# Editing a minibinder against Rpo4

The target was DNA-directed RNA polymerase subunit Rpo4 from a Thermoproteota archaeon.

Target sequence: MEEVKGSRRPISLPEAKEILDRVWSTREEEDLEITQRSIRDYVRRFSKINADKARKLVKFLVEEVGISEKHAIQLVNIVPLTRDEIRVFLFKDYPLLTGEKYDEILRALKAAIEAS

Starting binder: SDWDELISMIENMIESTKDPEQKQELEEILAEAEEAKKNNASKAELIELGLKAIYIYFPEIFFANQ

The two are predicted to dock like this:
């Protein structure tokens, strides 16, 4: 990961899916090589929300909840739907997050998956 | 299984990659994925390893200003 620089931003799995769907939108199944098909199948299988909702949710989590972009992306990739699952990602770095903040995160995740 | 799909994807990437540095990086990710599978790692780790592999294999997709 040395190639990740300060001018580059990590992206979420839904955003990777959006990019690949767009790049490969005009190609027929047999035009994709085995590796390309594997990648497309992977991002489609594991992405749970659409990219637009993912971008908005990351922004909300960073700006309103106050967690890092890295943790926001983890939440958007996994879309945990219980407080206990959310705590797995956050409690080490954010031990003082209140129950109200966890409820806010949970509501946002549920809304994002419902709209997708 | 999800781990088998991830490992197969990385193996395909390694086979198709000609740049030796890129190939070495992908081999390291494969070893991590095999170890994580053996240790019953979480789906979060599976997804992170997959994105890491995709980033190494297709950096230009994530940097449209190339």
């Amino acid at each position: 990961m040395e190639e990740v620089k300060g001018s580059r931003r990590p992206i979420s799995l839904p955003e990777a899916k959006e990019i690949l769907d767009r790049v490969w939108s005009t190609r027929e199944e047999e035009d994709l090589e085995i590796t390309q098909r594997s990648i497309r199948d992977y991002v489609r299988r594991f992405s749970k929300i659409n990219a637009d909702k993912a971008r908005k949710l990351v922004k909300f989590l960073v700006e309103e909840v106050g967690i890092s972009e890295k943790h926001a992306i983890q939440l958007v990739n996994i879309v945990p739907l219980t407080r206990d699952e959310i705590r797995v990602f956050l409690f080490k770095d954010y031990p003082l997050l209140t129950g109200e903040k966890y409820d806010e995160i949970l509501r946002a995740l549920k809304a994002a998956i419902e709209a997708s | 299984s999800d781990w088998d799909e991830l490992i197969s994807m990385i193996e395909n990437m390694i086979e198709s990659t000609k740049d030796p540095e890129q190939k070495q990086e992908l081999e390291e990710i494969l070893a991590e994925a095999e170890e994580a599978k053996k240790n019953n790692a979480s789906k979060a780790e599976l997804i992170e390893l997959g994105l890491k592999a995709i980033y190494i294999y297709f950096p230009e997709i994530f940097f449209a200003n190339q």

Every structure and change in binding described here was predicted by computation rather than observed in an experiment.

## The target's early loop and the patches at T35 and L13

We begin on binder helix 3, where Y55E/F63Y was predicted to be neutral. Y55 had lacked a steady partner, whereas E55 formed a salt bridge with target R8. Y63 kept the old ring's contact with R8 and reached target S7. These additions brought no clear net gain, so the starting design remained the parent, the one on which further edits were made.

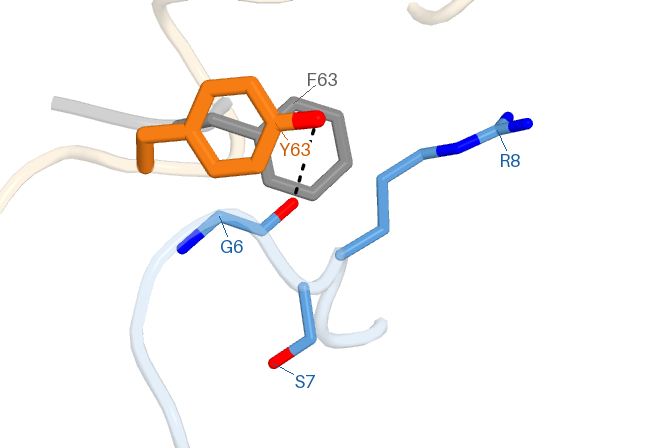
F63Y beside target G6, S7 and R8, with the old side chain gray, the new one orange and target residues blue. Here and below, any dashes link polar atoms that lie close in one sampled model; the text goes by what most predictions agree on, which may be fewer bonds.

On helix 1, N12L was predicted to boost binding. The asparagine had hydrogen-bonded to target S38. Leucine gave that up, kept the packing and backbone hydrogen bond to target T35, and added target I34. Covering this nonpolar surface was probably worth more than the polar bond, and L12 was carried forward.

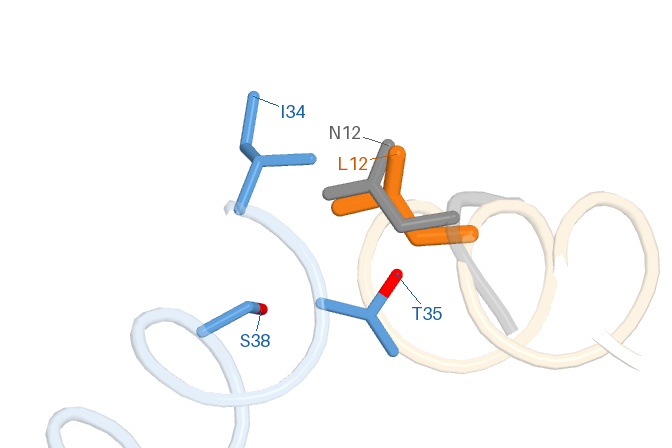
N12L with target I34, T35 and S38.

With M13K/L51K, predicted binding was far weaker. M13 had rested against target T35 and I39, and L51 against target L13. The edited binder could not be placed reliably, so its contacts were unknown. Burying charge in largely nonpolar sites was a plausible cost, though either lysine could have been responsible.

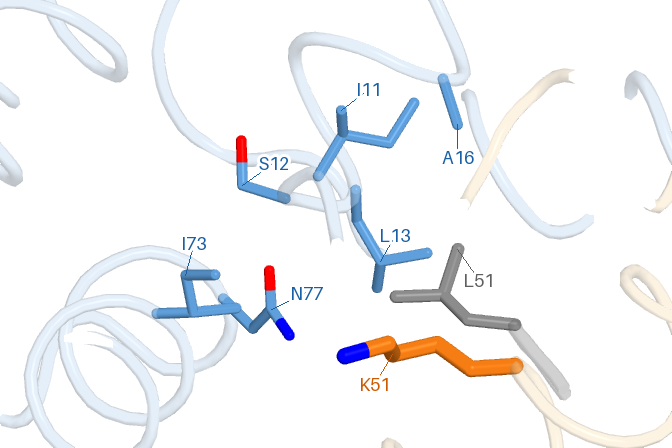
L51K near target I11, L13 and A16.

The next trial, L12I/A44K, was predicted to diminish binding. I12 still touched target I34 and T35 but lost the backbone hydrogen bond. On helix 3, K44 retained alanine's partners, target I78 and F89, and added Q74. Either isoleucine's branching near the backbone or a charge beside hydrophobic residues might have hurt.

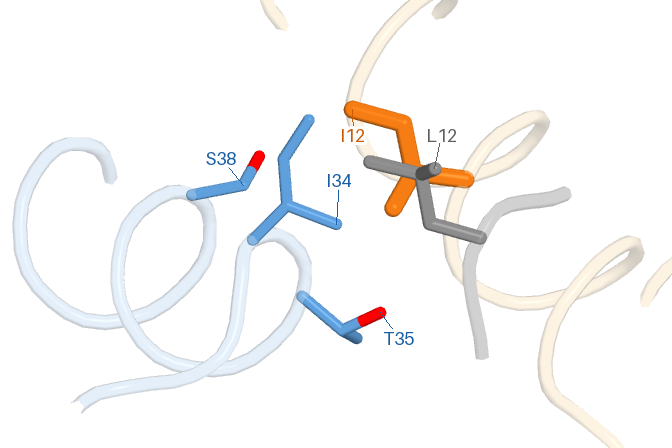
L12I with target I34, T35 and S38.

L51M/Y55Q, both on helix 3, was predicted to be beneficial and became the parent. Here the contacts explained little: methionine lay against target L13 as leucine had, and glutamine, like tyrosine, only grazed target R8. Elsewhere, binder F63 gained target G6 and S7, while binder L6 and L46 lost packing against target Y42. Neither edit could be credited alone.

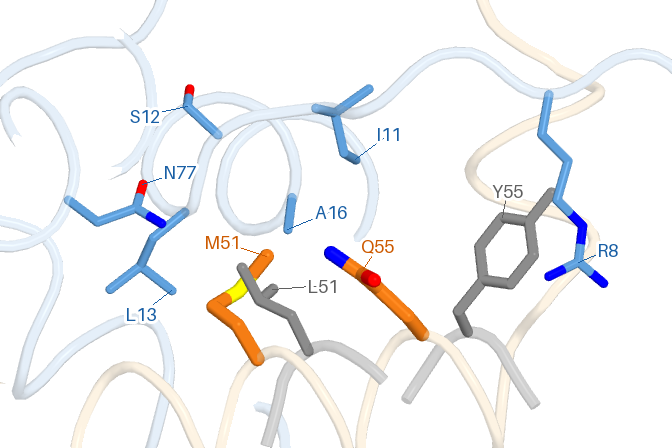
L51M/Y55Q near target R8, I11 and L13.

## The target helix from S38 to F46

M9F/F63M was predicted to be strongly deleterious. On helix 1, F9 met the same target residues as methionine: S38, I39 and Y42. M63 only brushed the target loop where F63 had covered G6, S7 and R8. A rigid ring at 9 may have fitted poorly, or the ring at 63 may have been missed.

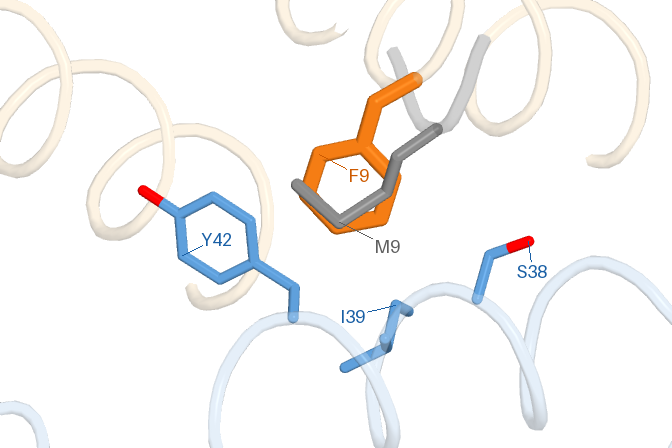
M9F against target S38, I39 and Y42.

Predicted binding was essentially unchanged by K43M on helix 3, and the parent stayed. Both side chains leaned on target F46, suggesting that this contact needed a stretch of nonpolar chain and owed little to lysine's charge.

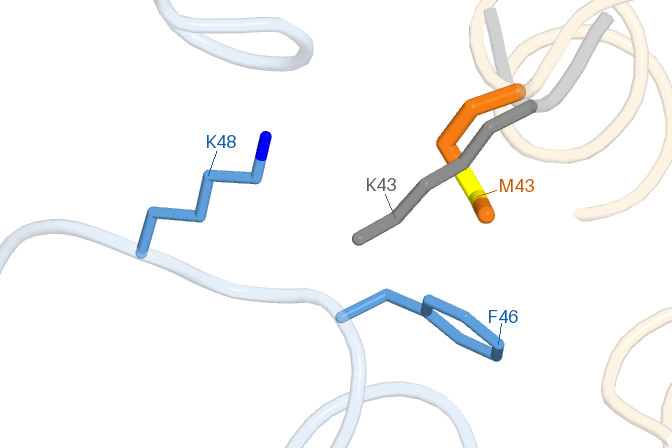
K43M beside target F46 and K48.

Now consider M9L, which was predicted to diminish binding. Leucine preserved the contacts with target S38, I39 and Y42, but binder I47 lost its backbone hydrogen bond to Y42, and binder F63 lost part of its hold on the loop. Hydrophobicity was apparently not enough; methionine's flexible, unbranched shape may have let the helices settle better.

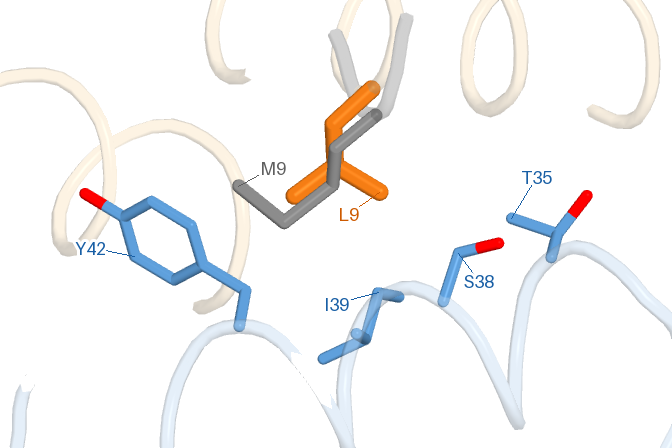
M9L with target T35, S38, I39 and Y42.

For M9E/F62Y, predicted binding was much weaker. Glutamate kept only target Y42, losing S38 and I39, as might happen when a charge avoids burial. Near the end of helix 3, F62 had touched target P10 and I11, whereas Y62 lay along R8, R9 and P10. Each edit thus gave up an isoleucine contact, and their costs could not be separated.

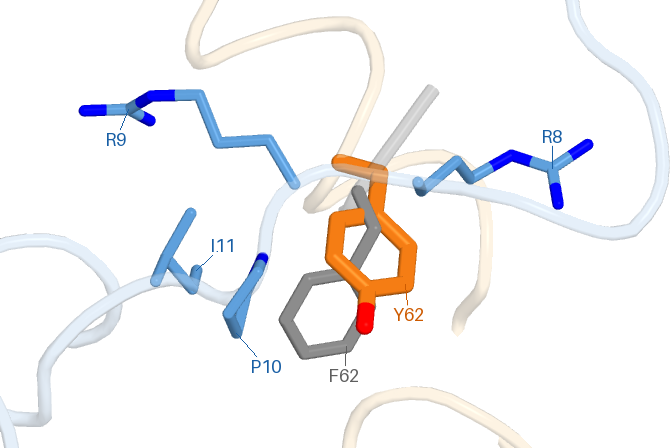
F62Y along target R8, R9, P10 and I11.

M9T on its own was predicted to be deleterious. Threonine hydrogen-bonded to target S38 and still touched I39, but no longer reached Y42. The new bond seemingly could not replace the longer side chain's fit, and the parent kept M9.

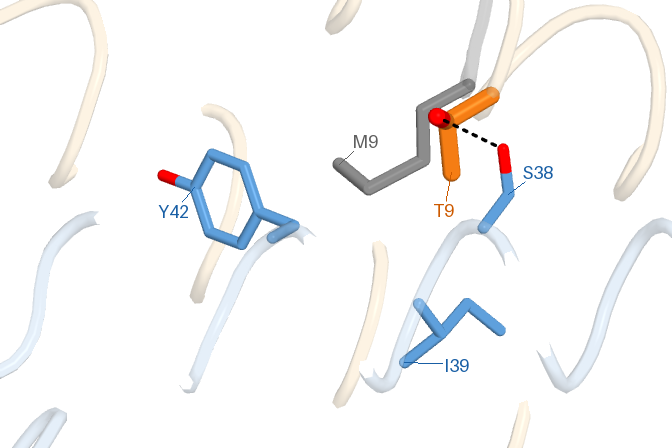
M9T near target S38, I39 and Y42.

## The surface between target Y42 and I78

Turning to helix 3, I47E was predicted to diminish binding sharply. Isoleucine had nestled against target F46, N77 and I78, with a backbone hydrogen bond to Y42. Glutamate made hydrogen bonds to target Q74 and N77 but lost both aromatic partners. Those bonds probably did not repay the lost packing and the cost of stripping water from a carboxylate.

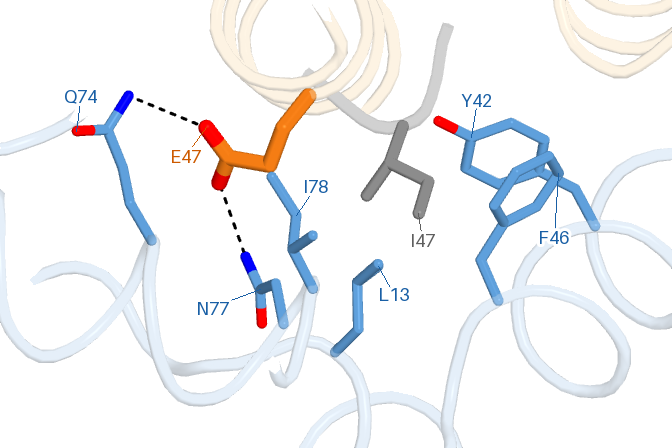
I47E among target Y42, F46, Q74, N77 and I78.

I47H/I54F also gave far weaker predicted binding. Histidine hydrogen-bonded to target Y42 and kept F46 and I78, but dropped N77. F54 added target L13 and V43 to isoleucine's I39 and Y42. Meanwhile, binder L46, F58 and F62 lost contacts, hinting that one or both rings had disturbed the seating of helix 3.

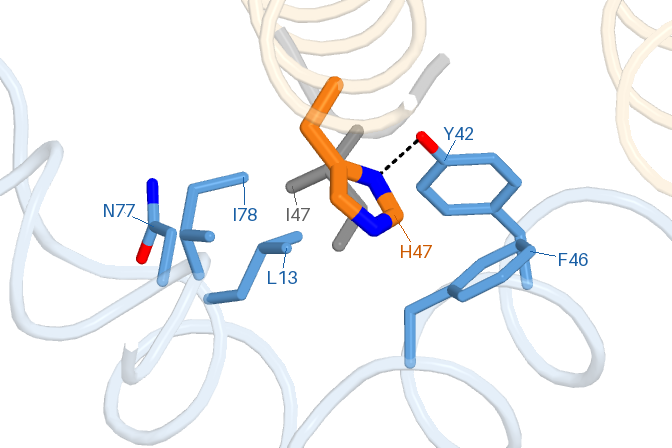
I47H with target Y42, F46, N77 and I78.

In the same helix, E48L/G50A was predicted to be highly deleterious. E48 had only skimmed target Q74, and leucine found no stable partner. A50 pressed on target Y42, which glycine had hardly touched, while binder I47 lost its bond to Y42 and both L46 and I47 lost target F46. Even a methyl group may have wedged the surfaces apart, although G50A was not tested alone.

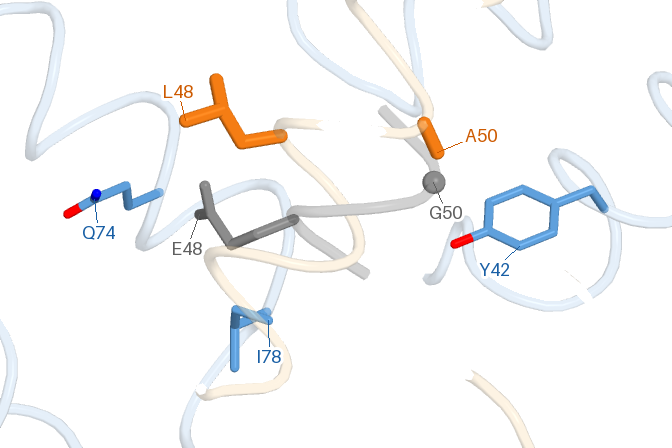
E48L/G50A near target Y42, Q74 and I78.

Predicted binding was weaker after D2E/I47Y. On helix 1, E2 still touched target F46 but lacked aspartate's salt bridge to R45, a reminder that equal charge does not ensure equal geometry. Y47 kept isoleucine's packing partners and added target L13, yet lost the backbone bond to Y42. Either loss could have mattered.

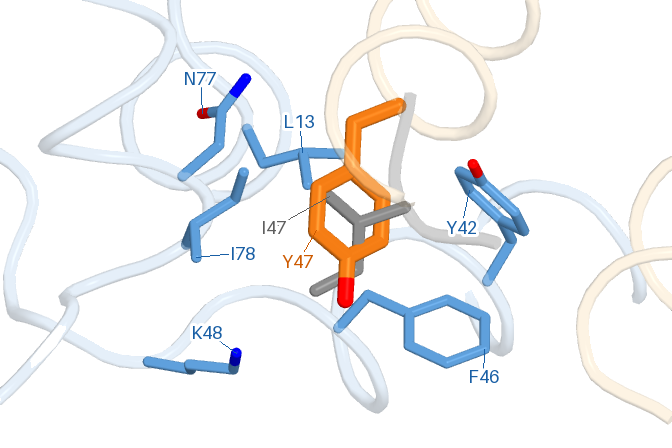
I47Y among target L13, Y42, F46 and I78.

## Binder helix 3 along the target's loop and neighbouring helices

P59E/F62L was predicted to be neutral, leaving the parent in place. Proline had scarcely reached target R8, whereas glutamate formed a salt bridge with it. L62 kept target I11 and exchanged P10 for A16 and I19, while binder I61 and F63 lost contacts. Gains and losses may have cancelled.

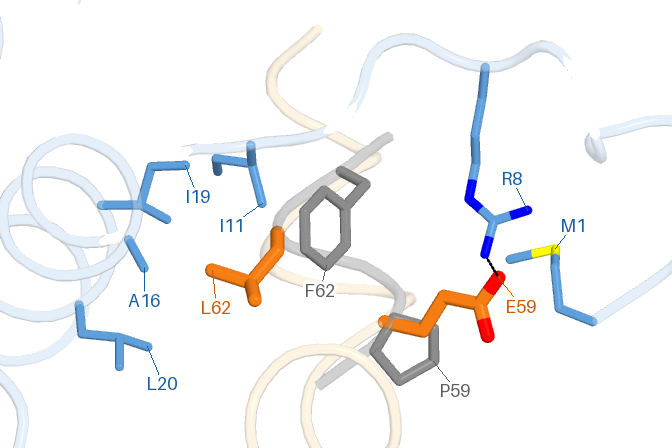
P59E/F62L near target R8, I11, A16 and I19, with the old binder laid onto the new pose.

The trial of M51L/Y57E was predicted to diminish binding. The restored leucine kept target L13 and added S12, but E57 made only glancing contact with target T35 and I39, which tyrosine had covered. Losing that ring was a plausible cause. However, the trial also undid part of an earlier favorable pair, so position 51 could have contributed.

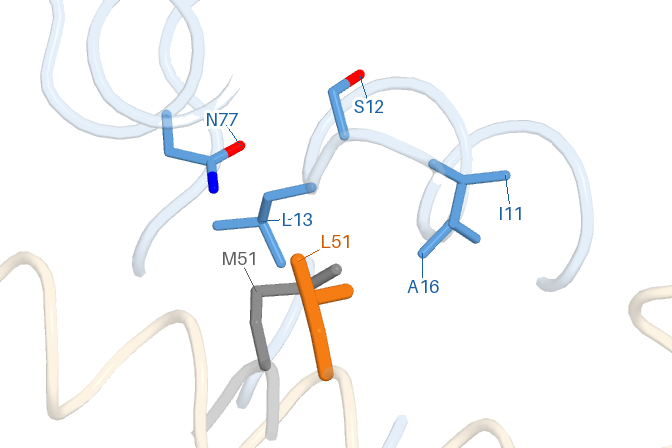
M51L beside target S12 and L13.

F58G/P59A was predicted to boost binding, and both edits were kept. Glycine abandoned phenylalanine's contacts with target L20, W24 and I39, while alanine, like proline, merely grazed target R8. The gains lay elsewhere: binder Q55 now packed against target I11 and hydrogen-bonded to its backbone, and binder L46 again rested on target Y42. Binder I61 covered target L20 and W24. Removing a bulky ring, a helix-distorting proline, or both may have let helix 3 sit better.

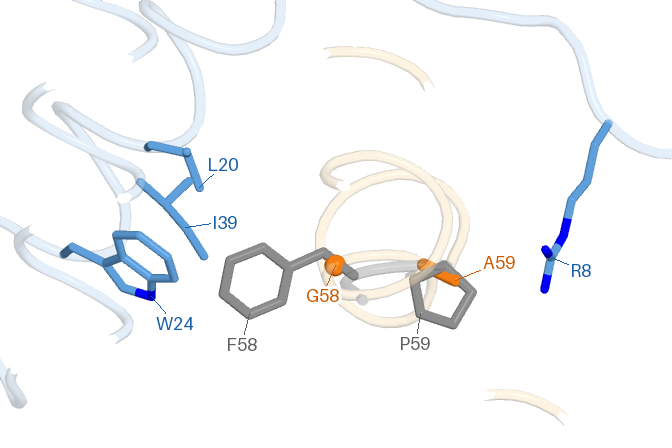
F58G/P59A with target R8, L20, W24 and I39.

## The interface as a whole

That trial produced the best design overall. It carried N12L/L51M/Y55Q/F58G/P59A, its interface was modelled with confidence, and its predicted binding was far stronger than at the start.

Final binder: SDWDELISMIELMIESTKDPEQKQELEEILAEAEEAKKNNASKAELIELGMKAIQIYGAEIFFANQ

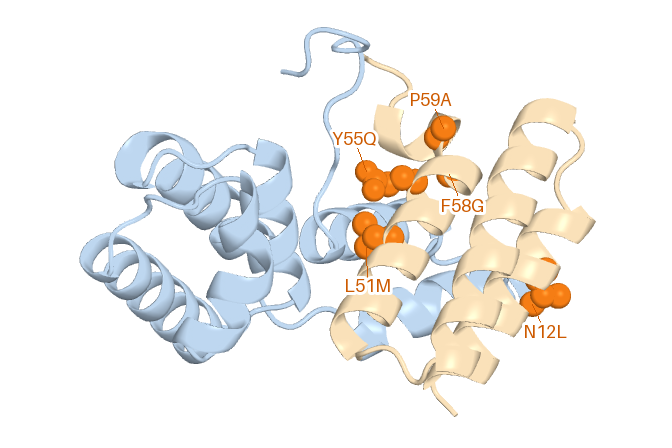
The whole final complex, with the target pale blue, the binder pale orange and side chains that differ from the start as orange spheres.

So what did the predictions favor? On binder helix 1, they favored nonpolar side chains of particular shapes: leucine at 12 against target I34 and T35, and methionine at 9 across target S38, I39 and Y42. Binder D2 and E5 supplied salt bridges to target R45, though their value was never isolated.

On helix 3, they favored isoleucine at 47 against target F46 and I78. Paired edits gave less certain support for small residues at 44 and 50, methionine at 51, isoleucine at 54 and tyrosine at 57. The combination of G58 and A59 was also preferred, with binder Q55 reaching the target backbone and I61 and F62 covering the hydrophobic surface around target L20.

The predictions argued against charges at the binder's nonpolar positions, most clearly 47 and possibly 9, 13, 51 and 57, and against extra bulk near target Y42. Pairs that added a salt bridge to target R8 brought no net gain. Overall, the predictions seemed to favor well-seated helices over extra contacts from any single side chain.